An antibody aimed at this site has to cover exposed aromatic and aliphatic side chains while accommodating the acidic and polar groups that lie among them. The site, a helical surface and an acid-rich loop, belongs to a DUF2164 domain-containing protein from Bacillota.

Target sequence: MKAIELGNELKQDAIGSIKRFFQQERDEELSDFQAATILEFILAELAPPIYNQALADAHTLMSKQIEELYGLQKYPRSSLERLKK

Starting antibody Fv: VH: QVQLVQSGAEVKETGESLNISCKVSGNGFTVHFISWVRQMPGNGLEWMGRIFPGTSAINYRPSFQGHVTISADKSTSTAYLQWRSLKASDTAMYYCARIDFGFSPSGHFYEALAIWGQGTMVTVSS VL: EIVMTQSPLTLPVTPGAPASISCRSSQSLRLGKSPNYLDWYLQKPGQSPQLLIYLASNRASGVPDRFSGSGSGTDFTLKISRVEAEDVGVYYCMQMLHGMDFGQGTRLEIK

Structure prediction before any mutation:
């Protein structure tokens, strides 16, 4: 299974968030090197279920859009007149 | 109990390739950094780089960047250190070590090289 | 990269006597009010290194209480209150705050 990968800018933002949490809630300043260790753990263990939920939500939205597309379907006159059994 | 078991000693010639391994028994291979540490004959310890097997994130000491390749195979719980072309200066003992992280009794974050492999002696002759 | 400088490089000690090893870093190993991110390792003859002290002063599991660490910022000390024959080996300080750097090692010898 492919690991979830953050681009460099998002990775730095995440490192910053981890450092702020430790400073604000624990009065403990971490280096980027230390925060990166915590981030790698989060990406390996916690991110997959979050990612999968987001994928499921996107799938639901796309399915609704596909159904709306079929509502634009045009019918030949002969098909409409054949309202039989 | 976690153990790191390294591949056996190697005797090579300059210019040959080499791949040495570090197999991790026990839990947690994917959620701990594995580091490689070099000890040249008669010298101290030198960190070479590390890999987080769960994400494949790798950091090299700059002096080793481009000279060695660190990798991991999650299916076998094995980390690797590879050379494309050995030099005589590569003669050394090579250790793998697992970085554990946790919180001290006073609640502070820490990391340490807590578990070490037995070492792999690499001898490179011209 | 942080330069870690140990002294002495060789330390002969009479059995039962105290020993002291100094480690100095080129940069502070403390950020603000956090603890000092300095570890000590022992490599006994023919063995792999083993962790002795983490966060400058905390003994690792199984390490005898005759070992103690102290120091702050850039200056650190490892002390052995009564040296025993099993304490022979090379002692390394190591920083893990900004990458990883070992000191050059101090060889403790029984004289």
């Amino acid at each position: 299974m492919k690991a979830i990968e953050l681009g460099n800018e998002l990775k730095q933002d995440a490192i910053g968030s981890i450092k702020r949490f430790f400073q604000q809630e624990r009065d403990e300043e971490l280096s980027d090197f230390q925060a990166a260790t915590i981030l790698e753990f989060i990406l390996a263990e916690l991110a997959p279920p979050i990612y999968n939920q987001a994928l499921a939500d996107a799938h639901t939205l796309m399915s609704k859009q596909i159904e709306e597309l079929y509502g634009l379907q045009k019918y030949p006159r002969s098909s409409l007149e054949r309202l039989k059994k | 109990q976690v153990q790191l078991v390294q591949s056996g000693a190697e005797v090579k010639e300059t210019g040959e390739s080499l791949n040495i391994s570090c197999k991790v028994s026990g839990n947690g291979f994917t959620v701990h950094f594995i580091s490689w540490v070099r000890q040249m004959p008669g010298n101290g310890l030198e960190w070479m780089g590390r890999i987080f097997p769960g994400t494949s994130a790798i950091n090299y000491r700059p002096s080793f960047q481009g000279h060695v390749t660190i990798s991991a195979d999650k299916s076998t719980s094995t980390a690797y250190l590879q050379w494309r072309s050995l030099k005589a200066s590569d003669t050394a003992m090579y250790y793998c070590a697992r970085i554990d992280f946790g919180f001290s009794p006073s609640g502070h974050f820490y990391e340490a090289l807590a578990i070490w492999g037995q070492g792999t002696m690499v001898t490179v002759s011209s | 990269e942080i330069v870690m400088t140990q002294s002495p490089l060789t330390l002969p000690v009479t059995p039962g006597a105290p020993a002291s090893i100094s480690c100095r870093s080129s940069q502070s190993l403390r950020l603000g009010k956090s603890p000092n991110y300095l570890d000590w390792y022992l490599q006994k003859p023919g063995q792999s290194p083993q962790l002795l002290i983490y966060l400058a002063s905390n003994r690792a599991s199984g390490v005898p209480d005759r070992f103690s660490g102290s120091g702050s910022g850039t200056d650190f000390t490892l002390k052995i209150s009564r040296v025993e024959a099993e304490d022979v080996g090379v002692y390394y300080c190591m920083q893990m705050l900004h990458g990883m750097d070992f000191g050059q090692g101090t060889r403790l010898e029984i004289k």

Binder residues are marked HC (heavy chain) or LC (light chain), and numbering runs sequentially along each chain rather than following an antibody convention. Every structure, and every gain, loss or neutral effect, is computed rather than measured.

In the starting model, the heavy-chain CDRs lie along the target helix that carries F33, T37, E40 and F41, with CDR-H3 also reaching target F22 and R26. The light chain mainly meets the adjoining loop, around target E28 to S31. Each candidate is made from the best design so far and compared with it.

The first candidate, LC K33R in CDR-L1, is predicted to be harmless, with no clear benefit. The lysine only grazes target D27, whereas the arginine forms a salt bridge with it. LC M96 also gains contact with target F33, and LC L97 with target Q34. An ion pair at the rim of an interface may do little more than repay the cost of displacing water. The mutation is not kept.

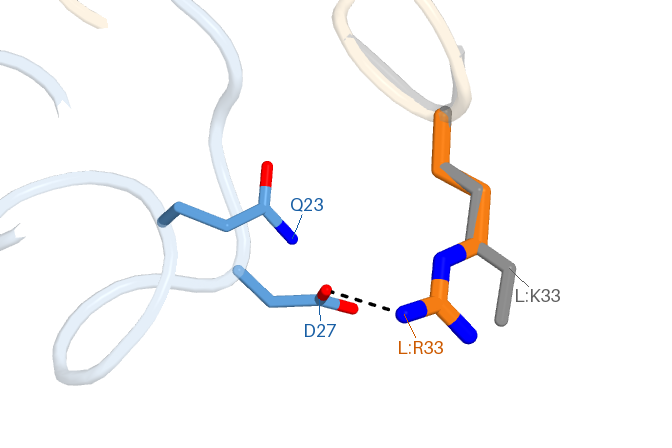
LC K33R near target Q23 and D27, with the old side chain in gray, the new one in orange and target residues in blue. Each close-up shows one of several predicted models, with close polar atoms joined by dashes; the discussion ignores those that don't recur across predictions.

HC T55N+F103M, spanning CDR-H2 and CDR-H3, is a large predicted loss. In the starting design, HC T55 hydrogen-bonds to target E40 and rests against target L43 and A44, while the ring of HC F103 lies against target F22 and R26. The mutant cannot be placed reliably on the target, so its contacts are unknown. Either the altered hydrogen-bonding geometry of asparagine or the loss of a flat aromatic face could be responsible.

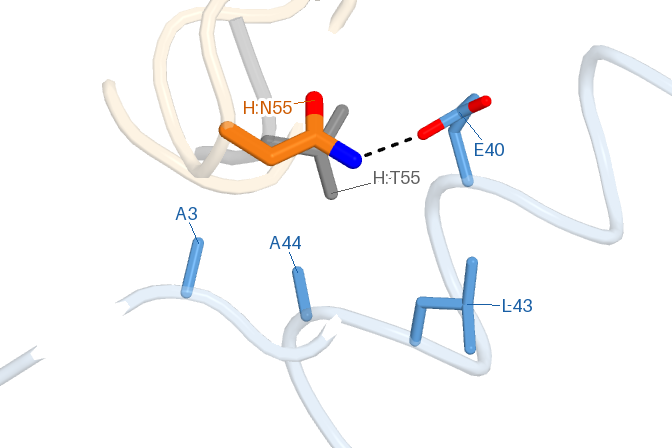
HC T55N with target A3, E40, L43 and A44.

The candidate HC F33N + LC G99S is a poorer predicted binder. HC F33, in CDR-H1, covers target T37 and E40, but the smaller, polar asparagine only brushes T37. LC position 99, in CDR-L3, stays at the margin of target F33 as either glycine or serine. A new hydrogen bond from HC R50 to the backbone of target F33 and a contact between HC T55 and target A3 do not compensate. Reduced coverage of the helix is a plausible cause, although neither mutation is tested alone.

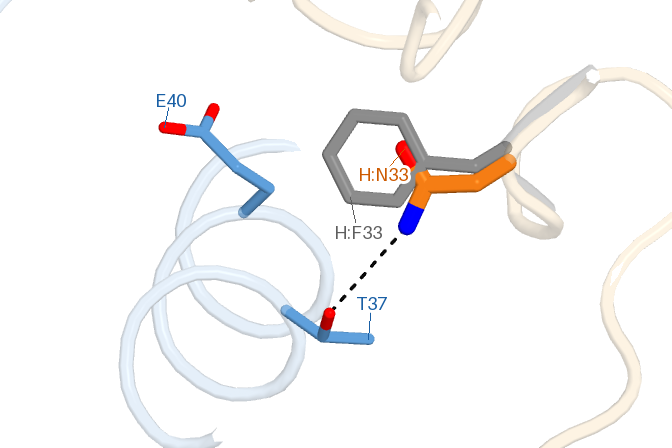
HC F33N beside target T37 and E40.

HC F109L, in CDR-H3, underperforms in silico. The phenylalanine sits among target L30, Q34 and I38, and its backbone hydrogen-bonds to target E28. Leucine retains only glancing contact with target E28 and I38. The effect spreads, as HC F101 parts from target F41 and HC F103 from target F22 and R26. This suggests that the ring helps seat the whole CDR-H3 loop, a role that hydrophobicity alone does not fill.

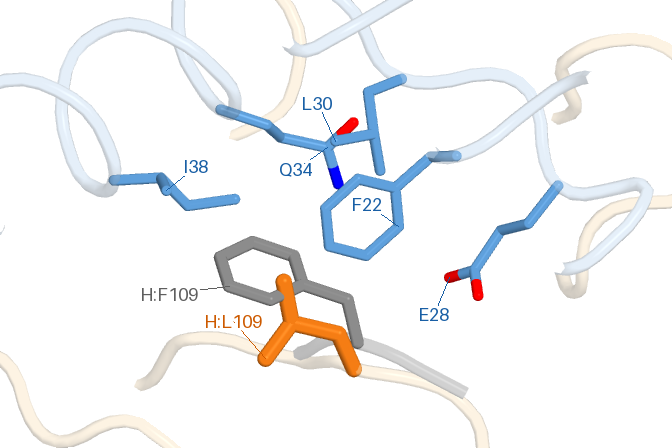
HC F109L among target F22, E28, L30, Q34 and I38.

Placing leucines in CDR-H1 and CDR-H3 through HC F33L+F101L is predicted to be severely damaging. The original rings both meet target T37, with HC F33 extending to target E40 and HC F101 to target F41. No dependable arrangement of the complex emerges for the mutant. Shrinking both side chains may leave too little surface against the helix, but the share due to each is unknown.

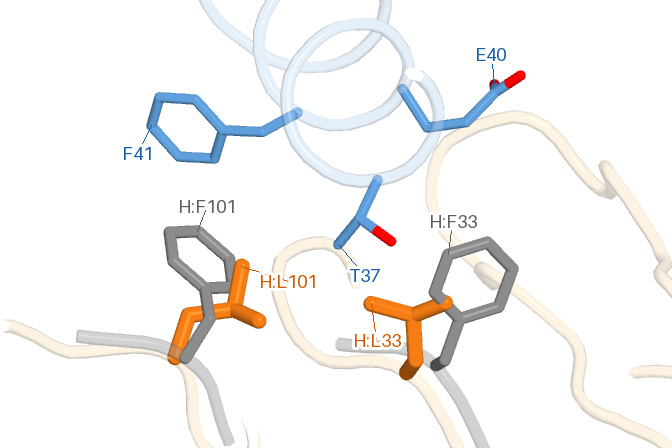
HC F33L+F101L with target T37, E40 and F41.

With HC R50Y, in CDR-H2, the design becomes a far poorer predicted binder. The arginine lies against target F33, and the tyrosine variant yields no trustworthy model of the complex. A flexible chain ending in a flat, positively charged guanidinium group can suit an aromatic partner well, and a rigid phenol may not fit the same space.

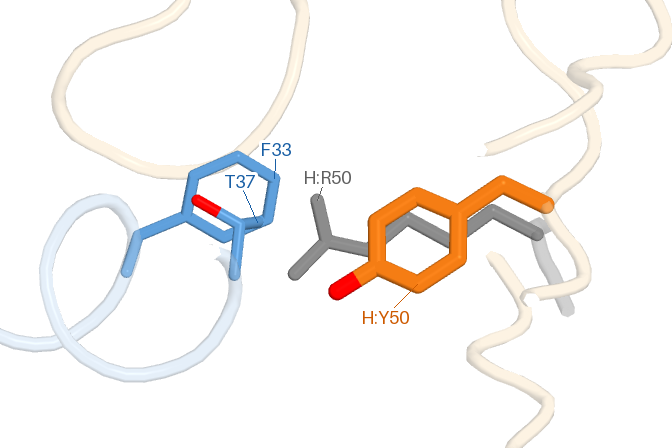
HC R50Y next to target F33 and T37.

LC L31V, in CDR-L1, is predicted to be very harmful. The leucine runs along target E29, L30 and S31, while the valine variant has no reliable placement from which to read contacts. Valine branches closer to the backbone and might distort the CDR, so the result need not mean that the leucine contacts are essential.

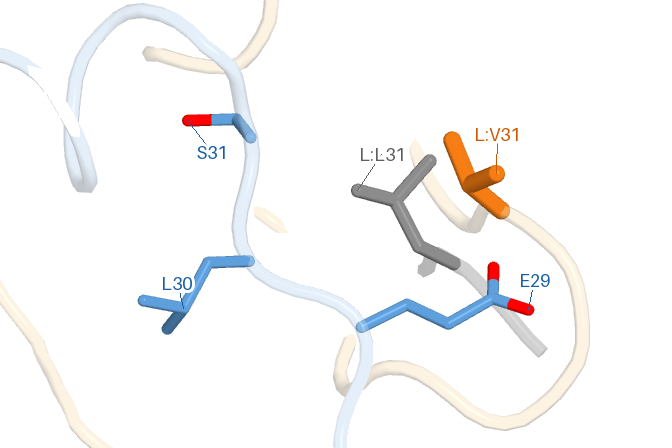
LC L31V alongside target E29, L30 and S31.

The CDR-H3 mutation HC F101V is predicted to be tolerated, leaving the design about level. Valine gives up the ring's contact with target F41 and scarcely reaches target T37. Around target F33, HC W47 and LC M96 come into contact as LC M100 withdraws, and HC F103 loses target F22. These shifts may offset one another, and a ring at HC position 101 appears dispensable in this background. The valine is not adopted.

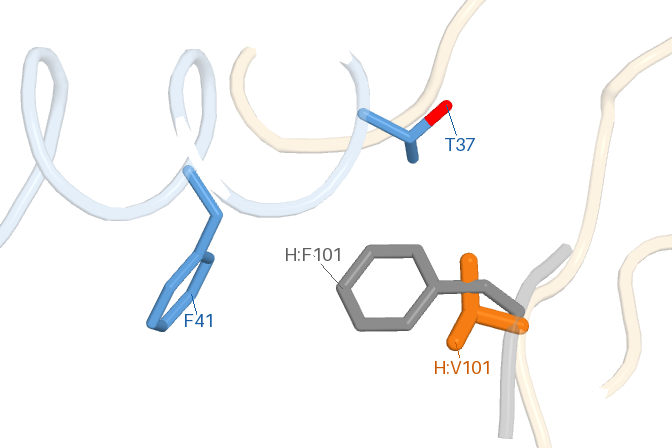
HC F101V facing target T37 and F41.

HC G107Y, also in CDR-H3, brings neither a predicted gain nor a loss. Glycine and tyrosine both hydrogen-bond to target R26 through their backbone, which probably explains why so large a change of side chain matters so little. Added contacts of HC W47 with target F33 and LC L97 with target Q34 give no evident advantage. The starting sequence remains the best design so far.

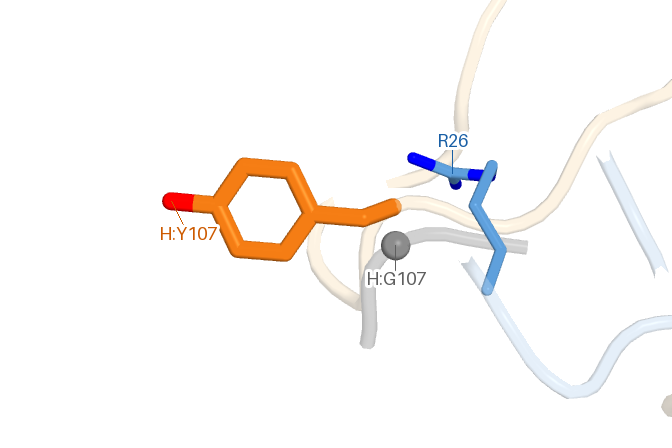
HC G107Y with target R26.

The candidate HC F101W is a better predicted binder. Tryptophan lies against target T37 and F41, just as phenylalanine does, so the identity of the partners does not explain the difference. The broader indole may cover the same patch more fully, an advantage that neither valine nor phenylalanine would offer. HC F101W is carried forward.

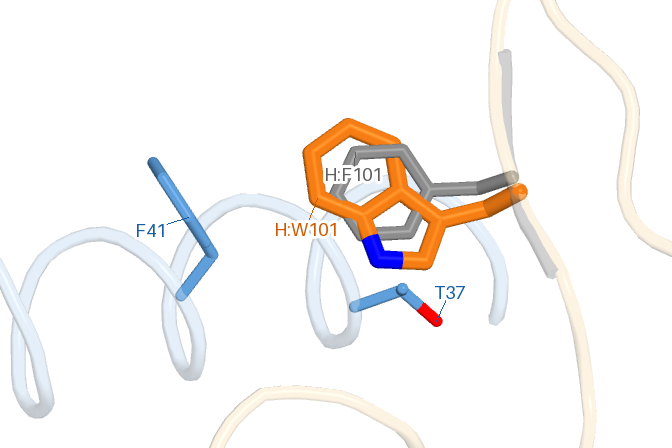
HC F101W facing target T37 and F41.

LC L31G+K33R, in CDR-L1, outperforms the best design so far in silico. Glycine surrenders the leucine's packing along target E29 to S31 and only skims target D27, E28 and E29. LC K33 already forms a salt bridge with target D27 in this background; arginine keeps it and also presses against that residue. LC P35 gains contact with target E28.

Glycine may let the CDR settle differently against the acidic loop, a freedom that branched valine would not give. However, glycine is never tested alone, and arginine alone is neutral in the starting background, so the gain belongs to the pair. Both mutations are kept alongside HC F101W.

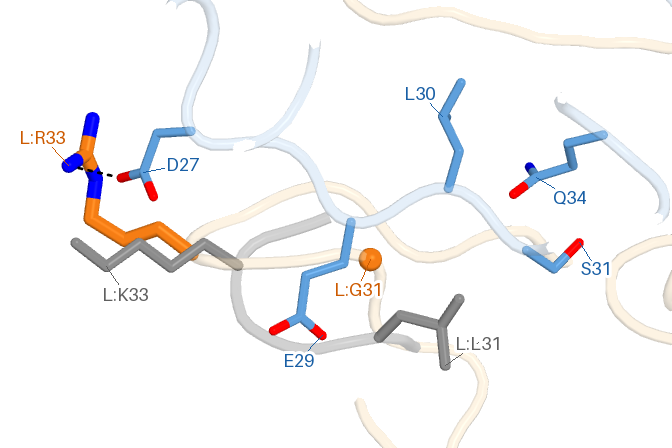
LC L31G+K33R with target D27, E29, L30, S31 and Q34.

HC T55I, in CDR-H2, produces a large predicted loss. The threonine hydrogen-bonds to target E40 and contacts target L43 and A44, whereas the position of the mutant on the target is too uncertain to interpret. Isoleucine keeps the branching but replaces the hydroxyl with an ethyl group. It probably deprives the carboxylate of a partner and may also crowd the site.

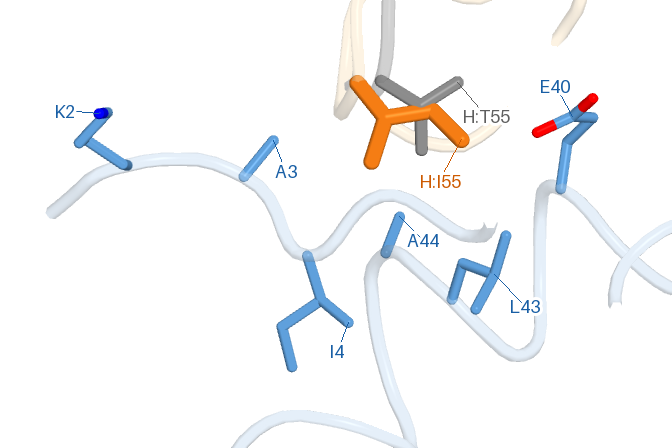
HC T55I amid target K2, A3, I4, E40, L43 and A44.

The paired mutations HC T55S+E111D are predicted to be harmful. Serine preserves the hydrogen bond to target E40 but, lacking threonine's methyl group, no longer meets target L43 and A44. In CDR-H3, HC E111 contacts and hydrogen-bonds to target T37, which the shorter aspartate hardly reaches. LC S34 gains a hydrogen bond to the backbone of target E29, without rescuing the design. Each mutation keeps its functional group and removes a carbon, suggesting that exact size matters at one or both positions.

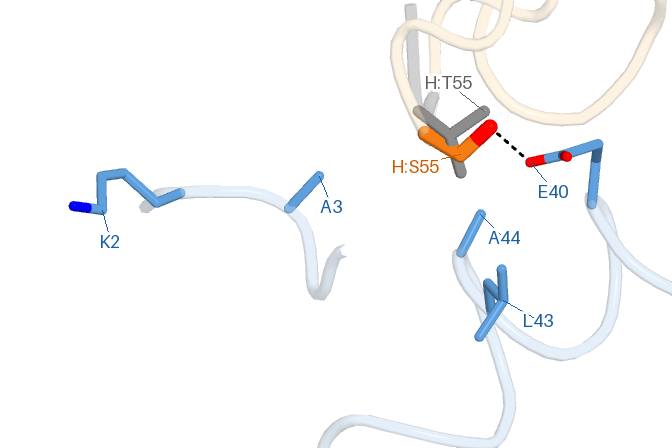
HC T55S with target K2, A3, E40, L43 and A44.

LC Y37I+L97N, in CDR-L1 and CDR-L3, gives a poorer predicted binder. Isoleucine still meets target Q34 but cannot reproduce the tyrosine's hydrogen bond to target E28. Asparagine loses the leucine's packing against target S31 and Q34, along with the backbone hydrogen bond to S31.

Farther away, HC F103 separates from target F22 and R26, and HC R50 loses its hydrogen bond to the backbone of target F33. New hydrogen bonds join the HC F109 backbone to target Q34 and LC S34 to the backbone of target E29. The pattern suggests a shift in how the Fv sits, which cannot be assigned to either mutation alone.

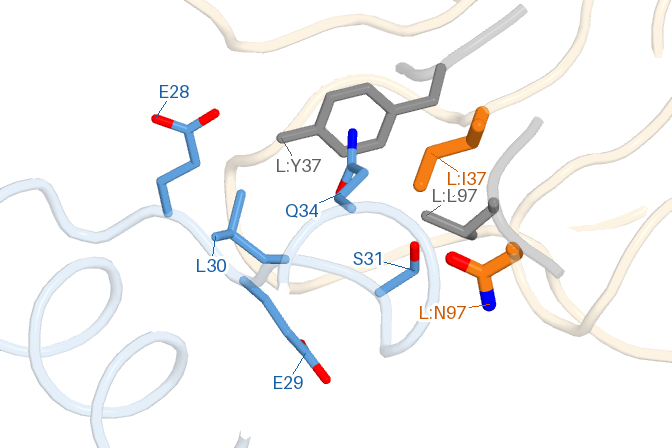
LC Y37I+L97N near target E28, E29, L30, S31 and Q34.

HC W101F, which restores the original CDR-H3 residue while retaining LC L31G+K33R, underperforms in silico. Both rings contact target T37 and F41, although LC R33 no longer nestles against target D27 after the reversion. The preference for tryptophan therefore holds with both versions of the light chain, consistent with fuller coverage by the indole. HC W101 stays.

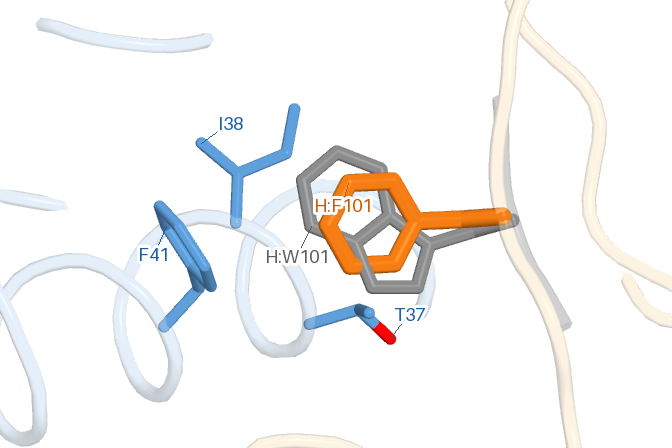
HC W101F with target T37, I38 and F41.

HC F33W, in CDR-H1, is predicted to be advantageous. Tryptophan keeps the phenylalanine's contacts with target T37 and E40, extends to target A36 and adds a hydrogen bond to T37. An indole offers both a wide nonpolar face and an NH donor, which plausibly suits a threonine bearing both methyl and hydroxyl groups. This reading also fits the losses in the double mutants that place asparagine or leucine here. The mutation is kept.

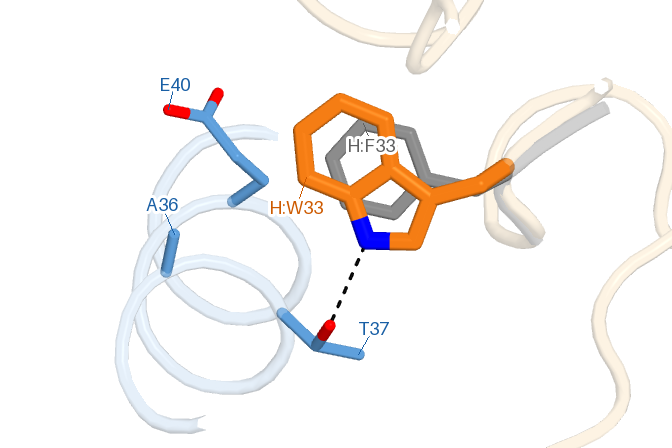
HC F33W beside target A36, T37 and E40.

The best design overall is HC F33W+F101W with LC L31G+K33R. It is a far better predicted binder than the starting Fv, and its interface is modelled with confidence.

Final sequence: VH: QVQLVQSGAEVKETGESLNISCKVSGNGFTVHWISWVRQMPGNGLEWMGRIFPGTSAINYRPSFQGHVTISADKSTSTAYLQWRSLKASDTAMYYCARIDWGFSPSGHFYEALAIWGQGTMVTVSS VL: EIVMTQSPLTLPVTPGAPASISCRSSQSLRGGRSPNYLDWYLQKPGQSPQLLIYLASNRASGVPDRFSGSGSGTDFTLKISRVEAEDVGVYYCMQMLHGMDFGQGTRLEIK

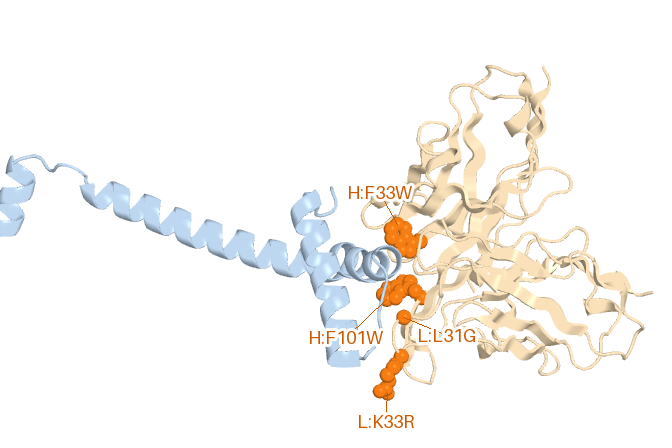
The whole final complex, with the target in pale blue, the binder in pale orange and the side chains that differ from the start as orange spheres.

For this target, the predictions favor broad aromatic side chains over the helix from target A36 to F41. Tryptophan is the preferred residue among those tried at HC positions 33 and 101, and at 33 it also supplies a hydrogen bond. Phenylalanine is favored over leucine at HC 109, among target L30, Q34 and I38, and arginine over tyrosine at HC 50, against target F33. HC 55 is best left as threonine, small enough to fit and able to meet both target E40 and the nonpolar L43 and A44.

The evidence for retaining HC F103, HC E111, LC Y37 and LC L97 comes from paired mutations and is less specific. Opposite the acidic loop, the favored combination is LC G31 with LC R33, although a new salt bridge alone brings no predicted gain. The models argue against valine at LC 31, isoleucine at HC 55 and shrinking HC 33 and 101 together. Overall, they favor wide rings on the helix, with the neighboring hydrogen-bonding side chains kept at their original length and shape.